The target was the flagellar secretion chaperone FliS from Actinomycetota: MSSYAAPRAARDAYRDNAVLTASPAGLVVMLYDGIGRFLRQAAAAMEDGDRATASARMQRAEAIISELQVTLDHERGGEISGRLAEIYGFWRRHLDAARVEQDPTKLRHVISQAAELRGAFAAISG

The starting binder was a nanobody, numbered here sequentially along its chain: EVQLLESGGGLVQPGGSLRLSCAASGRTSSPRIMGWFRQAPGKGREFVATINLIFDTIYYGDSVKGRFTISRDNSKNTAYLQMNSLRAEDTAVYYCAAMKRLLGRGVSEEEYDYWGQGTQVTVSS

Here is the predicted structure of the unmutated complex.
């Protein structure tokens, strides 16, 4: 069961998007799913020695992380938005290290954290 | 801060083909969605095609579906519009447009942040 206070604060962490029919939490879920998909593709490419494919997939995931960062609403989201911003900063640095080292385990770490956040937002989108 | 440069317009006979290109340049981050709109004389702008550069999601306007194909250059911020089986009613100024936001379908002109100057396509026998 989700915490009574946490779902309200999480729903306010991101700006509304009137263009799409999905709720703000539902839109974030789609972005986390994209991060997971592209980073799994990047990790597989690293294991195959295909640096070009790994780099291209990581770039798509980084664009999604940028979208998550710029859409944060720190006024309405308060402490939750600040914590999410710190997580996204960590993801960027972790991806940078993974690219330099060609280390798929760092990609899988980010994938795991994105899946956890995805689950939390999915529980309150609906 | 993002500049869009269209090329490839011109005069073509009915049934012919043209390929339009739109290159995005600038100092800031790459666009997330690129699209094509067109405006015939005396009409409003009509949605033609759009591509999401992150997810590769594509939409076409009903009037061009099956005849036009949007694509992108994987290594650059460039979108292409391959126009086949051209008809007289395809005559218009074609505008490239770009969104810096990732969320959106890109089928409405109000969603777009940057616009090119347009390139004329004329289909005449």
């Amino acid at each position: 069961m989700s915490s009574y206070a946490a779902p309200r604060a999480a729903r306010d962490a991101y700006r509304d998007n009137a263009v799409l029919t999905a709720s703000p939490a539902g839109l974030v879920v789609m972005l986390y799913d994209g991060i997971g998909r592209f980073l799994r593709q990047a990790a597989a490419a690293m294991e195959d020695g295909d640096r070009a494919t790994a780099s291209a997939r990581m770039q798509r995931a980084e664009a999604i992380i940028s979208e998550l960062q710029v859409t944060l609403d720190h006024e309405r989201g308060g402490e939750i938005s600040g914590r999410l911003a710190e997580i996204y900063g960590f993801w960027r640095r972790h991806l940078d290290a993974a690219r330099v080292e060609q280390d798929p385990t760092k990609l899988r770490h980010v994938i795991s954290q994105a899946a956890e956040l995805r689950g939390a937002f999915a529980a309150i989108s609906g | 801060e993002v500049q869009l440069l269209e090329s490839g317009g011109g005069l073509v006979q009915p049934g012919g083909s043209l390929r339009l290109s739109c290159a995005a340049s600038g100092r800031t981050s790459s666009p997330r969605i690129m699209g094509w709109f067109r405006q015939a004389p005396g009409k409003g702008r009509e949605f033609v095609a759009t591509i999401n550069l992150i997810f590769d999601t594509i939409y076409y306007g009903d009037s061009v579906k099956g005849r036009f194909t949007i694509s992108r250059d994987n290594s650059k911020n460039t979108a292409y519009l391959q126009m086949n089986s051209l008809r007289a009613e395809d005559t218009a100024v074609y505008y490239c447009a770009a969104m810096k936001r990732l969320l959106g379908r890109g089928v409405s002109e109000e969603e777009y942040d940057y616009w090119g100057q347009g390139t004329q396509v004329t289909v005449s026998s």

The site was largely helical, with hydrophobic side chains lying beside the target's charged R60 and E67. In the binder's CDR2 loop, F55 rested against target L31, G34, F38 and I64, and D56 formed a salt bridge with target R60. CDR3 reached target V19, L20, L31, I64 and E67. All complexes were modeled, so both structures and binding outcomes were predictions rather than measurements. Below, residues belong to the binder unless marked as the target's.

## Step 1: positions 54 and 101

Mutating I to A at position 54 and R to K at position 101 was computed to be unfavorable. I54 had nestled against target A63 and I64, which alanine was probably too short to cover. The variant gave no reliable pose, and the starting sequence remained the working design.

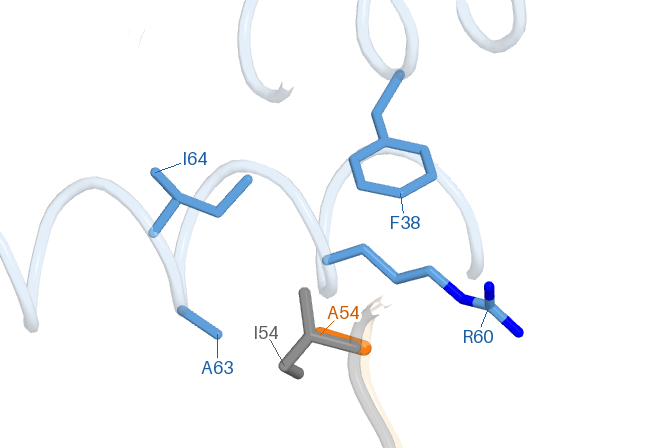
I to A at position 54 near target R60, A63 and I64, with the old side chain gray, the new one orange and target residues blue. Dashes in these pictures mark polar contacts in a single prediction; the discussion ignores those that don't recur across predictions.

## Step 2: positions 57 and 111

The predicted effect of T to S at position 57 with E to N at position 111 was positive. The binder shifted: position 111 left target V19, S57 grazed target V19 and L20, and Y59 met target N17. This repositioning may have supplied the benefit, and both mutations were kept.

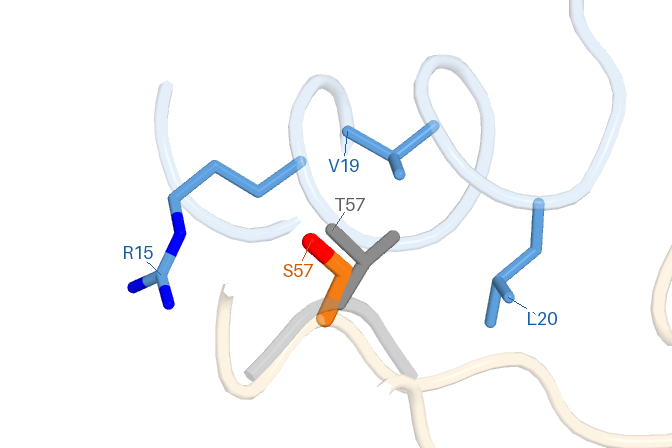
T to S at position 57, with target R15, V19 and L20.

## Step 3: positions 59, 101, 102 and 106

Together, Y to F at position 59, R to S at 101, L to R at 102 and G to D at 106 were computed to be strongly unfavorable and were dropped. No dependable pose emerged. Losing R101's salt bridge to target E67 and L102's hydrophobic contact with target I64 plausibly contributed.

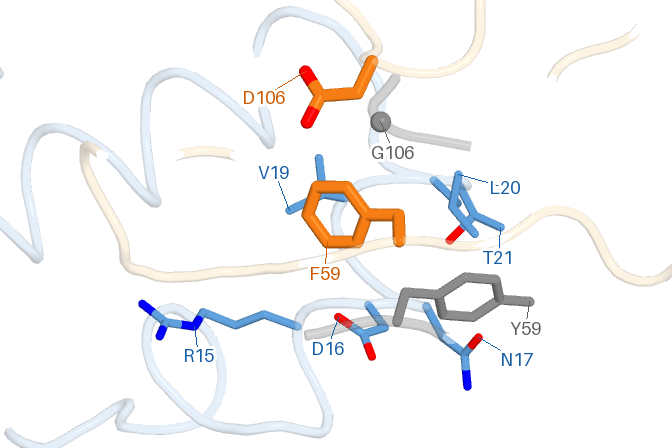
Y to F at position 59 and G to D at 106, with target D16, N17 and L20.

## Step 4: positions 31 and 104 to 106

Changing P to I at position 31, G to L at 104, R to N at 105 and G to Y at 106 was computed to be favorable. Where glycine had only brushed target L20, Y106 leaned on it and hydrogen-bonded to target N17, as tyrosine's ring and hydroxyl allow. Position 105 moved from target T21 to L20, L104 skimmed target V19, and I31 made no lasting contact. The gains apparently outweighed L103 leaving target E67 in the shifted pose. All four mutations entered the working design.

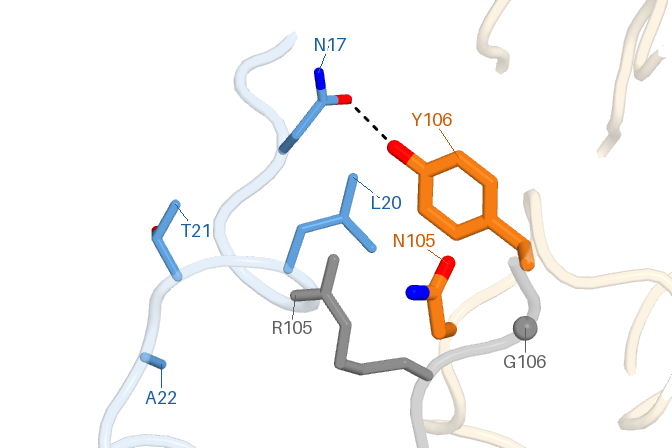
G to Y at position 106 and R to N at 105, with target N17, L20 and T21.

## Step 5: positions 58 and 105

For I to K at position 58 with N to R at position 105, the predicted effect was strongly negative, and neither was kept. Position 58 lost its faint contact with target D12, and position 105 left target L20. F55 gained contact with target G34, evidently too little to compensate.

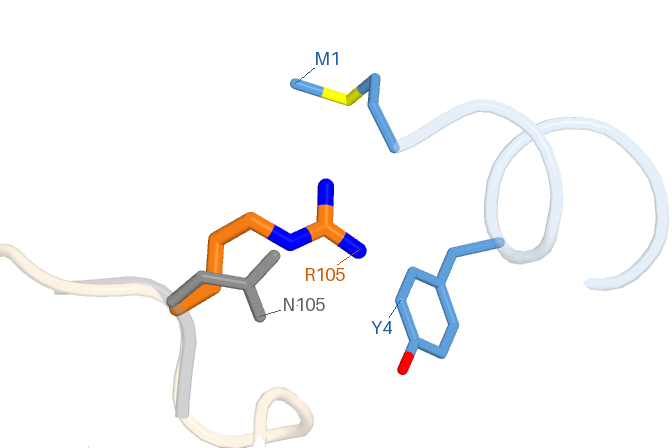
N to R at position 105, with target M1 and Y4.

## Step 6: positions 103 and 104

L to D at position 103 with L to I at position 104 was computed to be highly unfavorable and was discarded. L103 had sat among target V19, L27 and L31. Burying a carboxylate there would probably be costly, although the variant could not be placed with confidence.

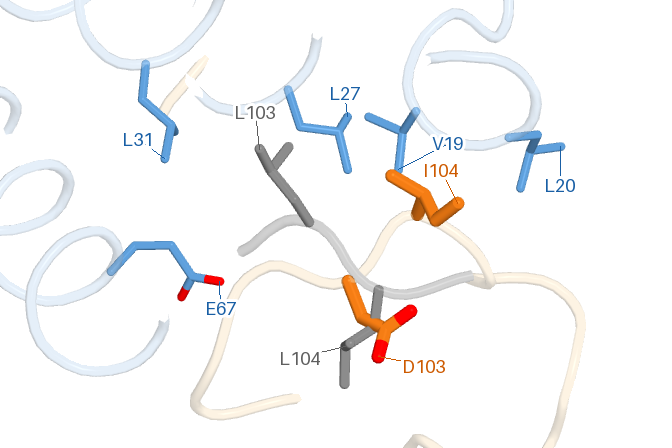
L to D at position 103 and L to I at 104, with target V19, L27 and L31.

## Step 7: positions 58 and 103

Mutating I to T at position 58 and L to P at position 103 had a strongly negative predicted effect, leaving the working design unchanged. The pose was uncertain, but proline may have both sacrificed leucine's hydrophobic contacts and distorted CDR3.

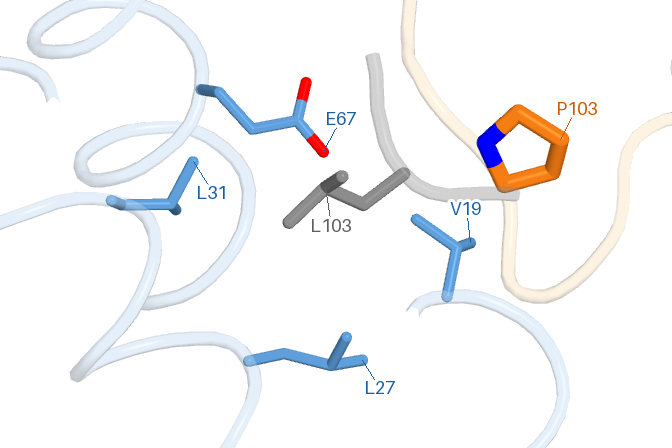
L to P at position 103, with target V19, L27, L31 and E67.

## Step 8: positions 54, 56, 59 and 103

The combination of I to T at position 54, D to H at 56, Y to F at 59 and L to I at 103 was computed to be very unfavorable and was set aside. It removed the acid paired with target R60 and put a more polar residue where I54 had met target A63 and I64. Without a trustworthy pose, these remained possible causes.

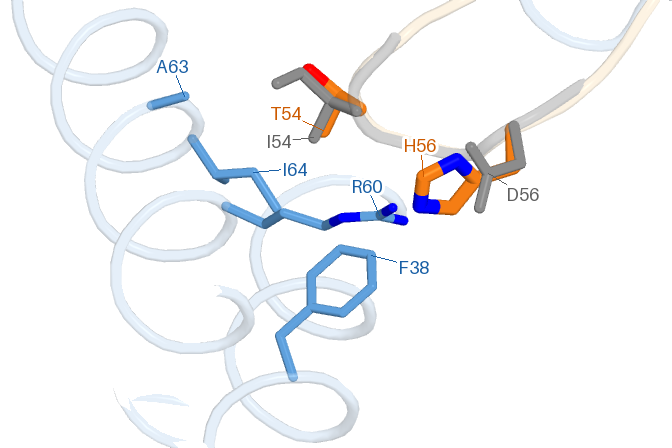
I to T at position 54 and D to H at 56, with target R60, A63 and I64.

## Step 9: positions 105 and 106

Reverting N to R at position 105 and Y to G at position 106 had a large negative predicted effect, so N105 and Y106 stayed. In a shifted pose, R105 met target V19 and the G106 backbone hydrogen-bonded to target D16. Both positions lost target L20, however, and L103 lost target L27, suggesting that covering these leucines mattered.

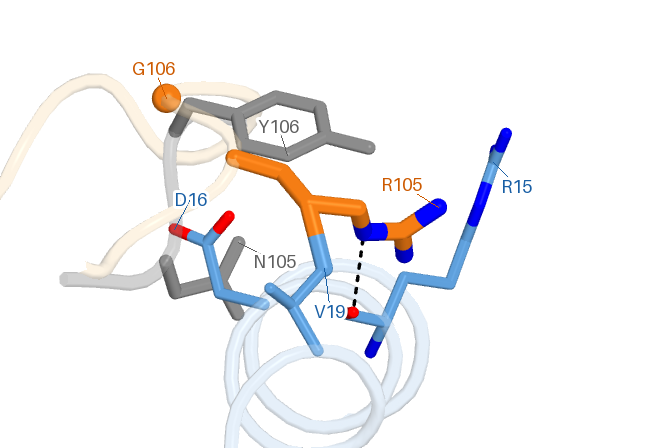
N to R at position 105 and Y to G at 106, with target R15, D16 and V19.

## Step 10: positions 105 and 106 again

N to R at position 105 with Y to S at position 106 was computed to be strongly unfavorable and was not retained. Neither new residue held a stable contact, so a small hydroxyl-bearing side chain seemed no substitute for tyrosine here. As the binder moved, L103 gained packing and a backbone hydrogen bond at target E67, while R101 lost its packing there.

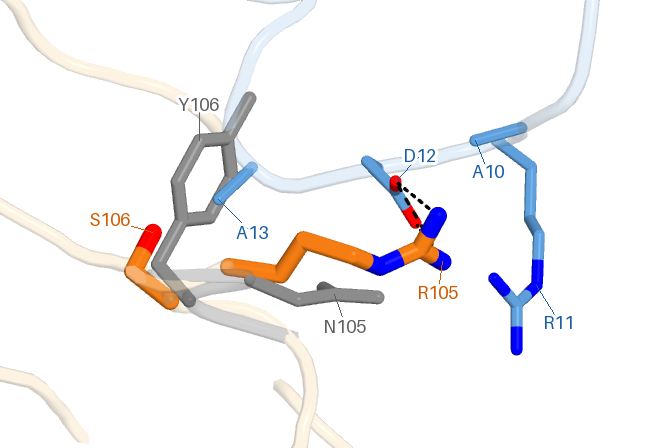
N to R at position 105 and Y to S at 106, with target A10 through A13.

## Step 11: positions 53, 58, 102 and 103

For L to V at position 53, I to L at 58, L to G at 102 and L to T at 103, the predicted effect was sharply negative, and none was kept. No convincing complex emerged. Shrinking both CDR3 leucines probably stripped packing from target L27, L31 and E67.

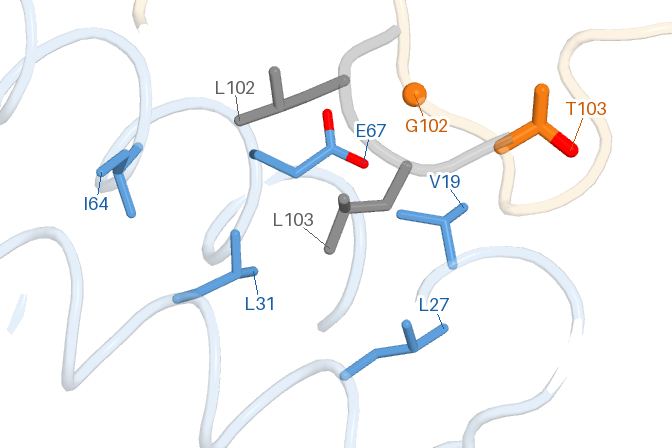
L to G at position 102 and L to T at 103, with target L27, L31 and E67.

## Step 12: positions 32 and 104 to 106

Changing R to K at position 32, L to P at 104, N to R at 105 and Y to G at 106 was computed to be highly unfavorable, and the working design stood. In the altered pose, R105 spread across target L20, T21 and L27 and hydrogen-bonded to the target A22 backbone, while L103 reached target E67 and T71. These additions apparently could not offset losing tyrosine and loosening position 32's contact with target A63.

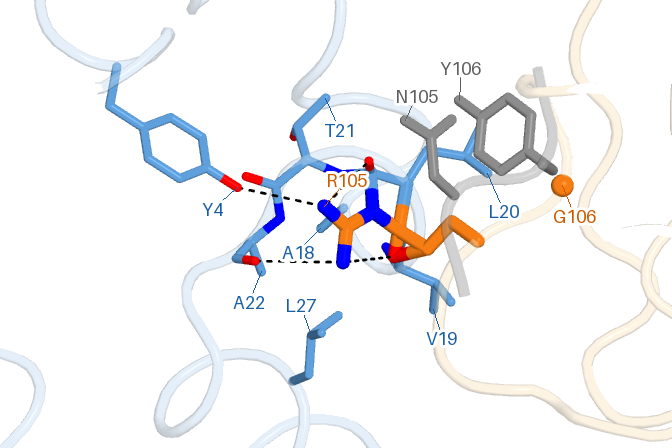
N to R at position 105 and Y to G at 106, with target L20, T21, A22 and L27.

## Step 13: positions 53, 54, 102 and 103

L to I at position 53, I to P at 54, L to R at 102 and L to I at 103 had a strongly negative predicted effect and were dropped. The pose was unresolved. Proline may have disturbed position 54's backbone hydrogen bond to target R60, while the CDR3 mutations may have spoiled the fit near target L31 and E67.

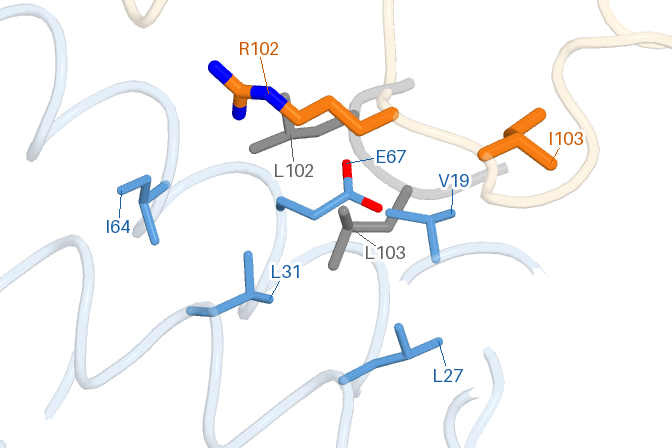
L to R at position 102 and L to I at 103, with target L31, I64 and E67.

## Step 14: positions 58, 102, 103 and 105

Mutating I to M at position 58, L to R at 102, L to I at 103 and N to H at 105 was computed to be very unfavorable, and nothing was carried forward. L102 had touched target E67, so arginine might seem a natural partner. Yet this variant, like the earlier ones containing R102, lacked a credible pose, though arginine was never tested alone.

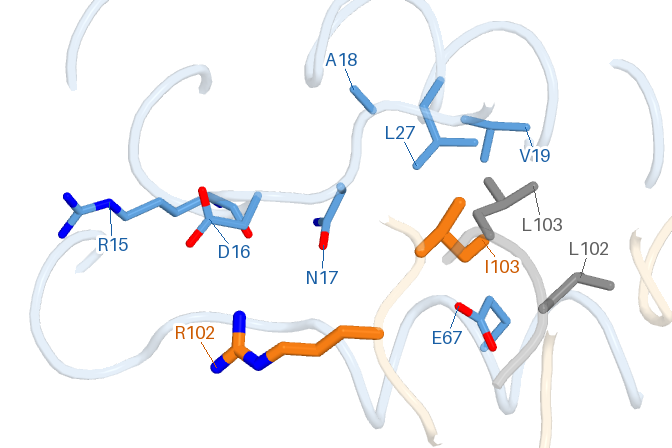
L to R at position 102 and L to I at 103, with target V19, L27 and E67.

## Step 15: positions 58 and 103

The predicted effect of I to F at position 58 with L to W at position 103 was negative, and both were discarded. W103 retained target V19, L27 and L31, position 58 left target D12, and F55 gained target G34. The contacts did not clearly explain the result, though tryptophan's bulk may have caused the accompanying shift in pose.

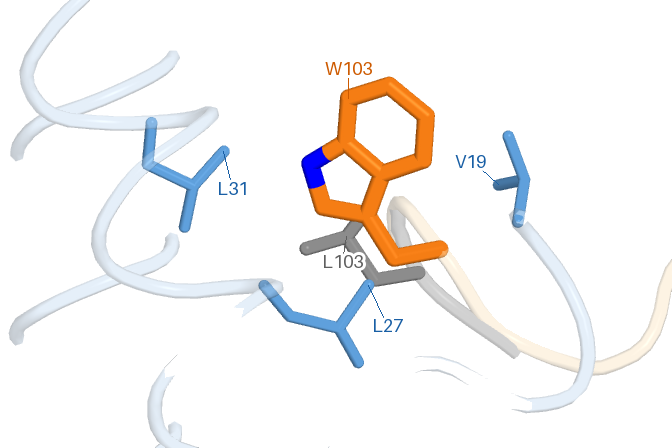
L to W at position 103, with target V19, L27 and L31.

## Step 16: positions 59 and 102

Y to L at position 59 with L to F at position 102 was computed to be strongly unfavorable and was not adopted. Position 59's contact with target N17 became marginal. F102 lost the backbone hydrogen bond to target E67 and reached target L31, perhaps displacing L103, which traded target L31 for E67.

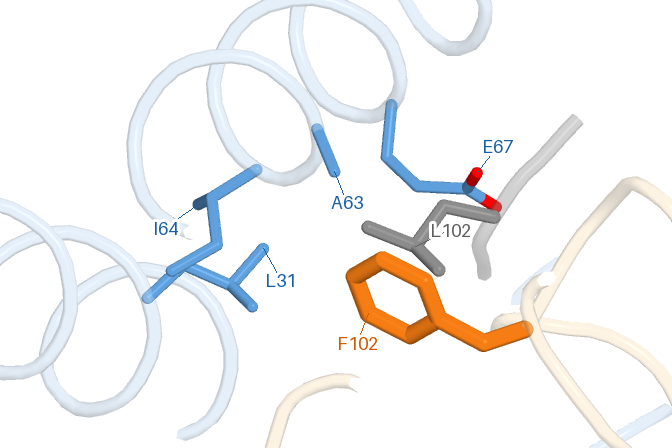
L to F at position 102, with target L31, A63, I64 and E67.

## Step 17: positions 99 and 113

For M to L at position 99 with D to H at position 113, the predicted effect was positive, and both joined the working design. Neither position steadily touched the target before or after. However, F55 gained target G34, and L103 gained packing and a backbone hydrogen bond at target E67, suggesting an indirect effect through loop shape.

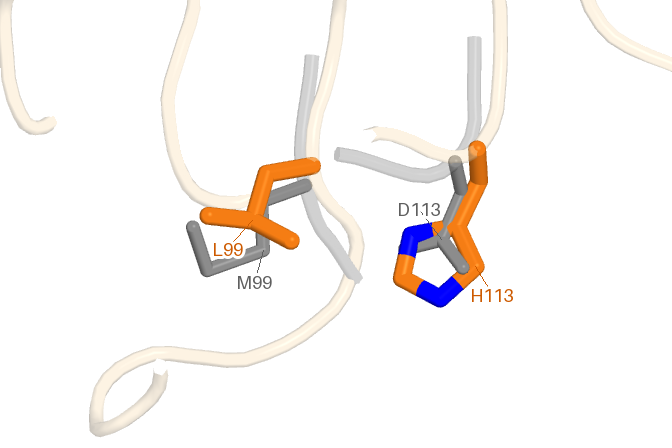
M to L at position 99 and D to H at 113, with no target residue close enough to draw.

## Step 18: positions 57 and 103

Changing S to Y at position 57 and L to F at position 103 was computed to be unfavorable, so neither was kept. The pose moved, and position 57 lost its light contact with target D16. F103 retained target L27 and L31 but lost the packing and hydrogen bond at target E67, possibly because its rigid ring fitted less well.

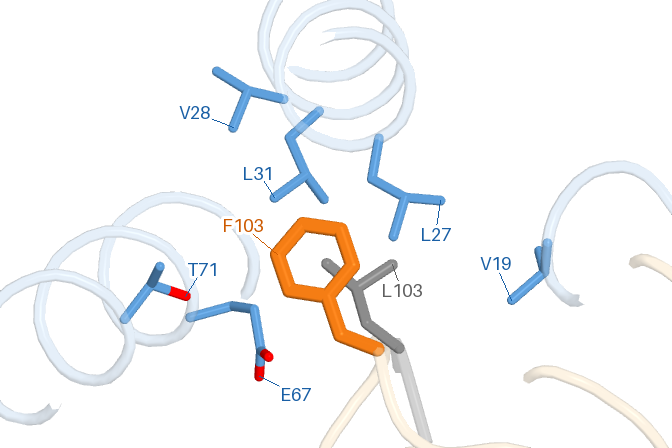
L to F at position 103, with target L27, L31 and E67.

## The resulting design

The best design overall combined the mutations of steps 2, 4 and 17: EVQLLESGGGLVQPGGSLRLSCAASGRTSSIRIMGWFRQAPGKGREFVATINLIFDSIYYGDSVKGRFTISRDNSKNTAYLQMNSLRAEDTAVYYCAALKRLLLNYVSEENYHYWGQGTQVTVSS

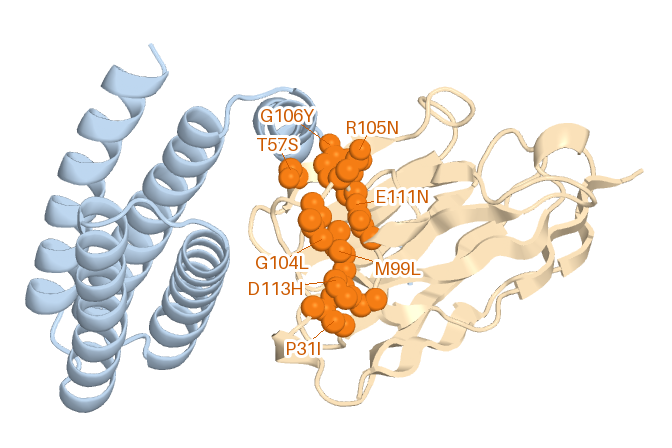
The whole complex, with the target pale blue, the binder pale orange and side chains that differ from the start as orange spheres.

Relative to the start, these mutations were computed to be strongly favorable, with moderate confidence in the modeled interface. Because they always came in groups, individual contributions remained inferences.

In CDR2, the predictions favored keeping hydrophobic I54 against target A63 and I64, and acidic D56 opposite target R60. Aromatic F55 covered the neighboring hydrophobic patch but was never varied. In CDR3, they favored basic R101 beside target E67, and leucines at 102 and 103 that covered target I64, L27 and L31 while their backbones hydrogen-bonded to target E67. They also favored compact, polar N105 with aromatic Y106 over target L20, the tyrosine ultimately touching target V19 and hydrogen-bonding to the target D16 backbone.

The predictions argued against combinations that shrank I54, restored arginine at 105, removed Y106, or replaced L102 or L103 with charged, small, beta-branched or aromatic residues. The favored designs left the central residues intact and adjusted those around them.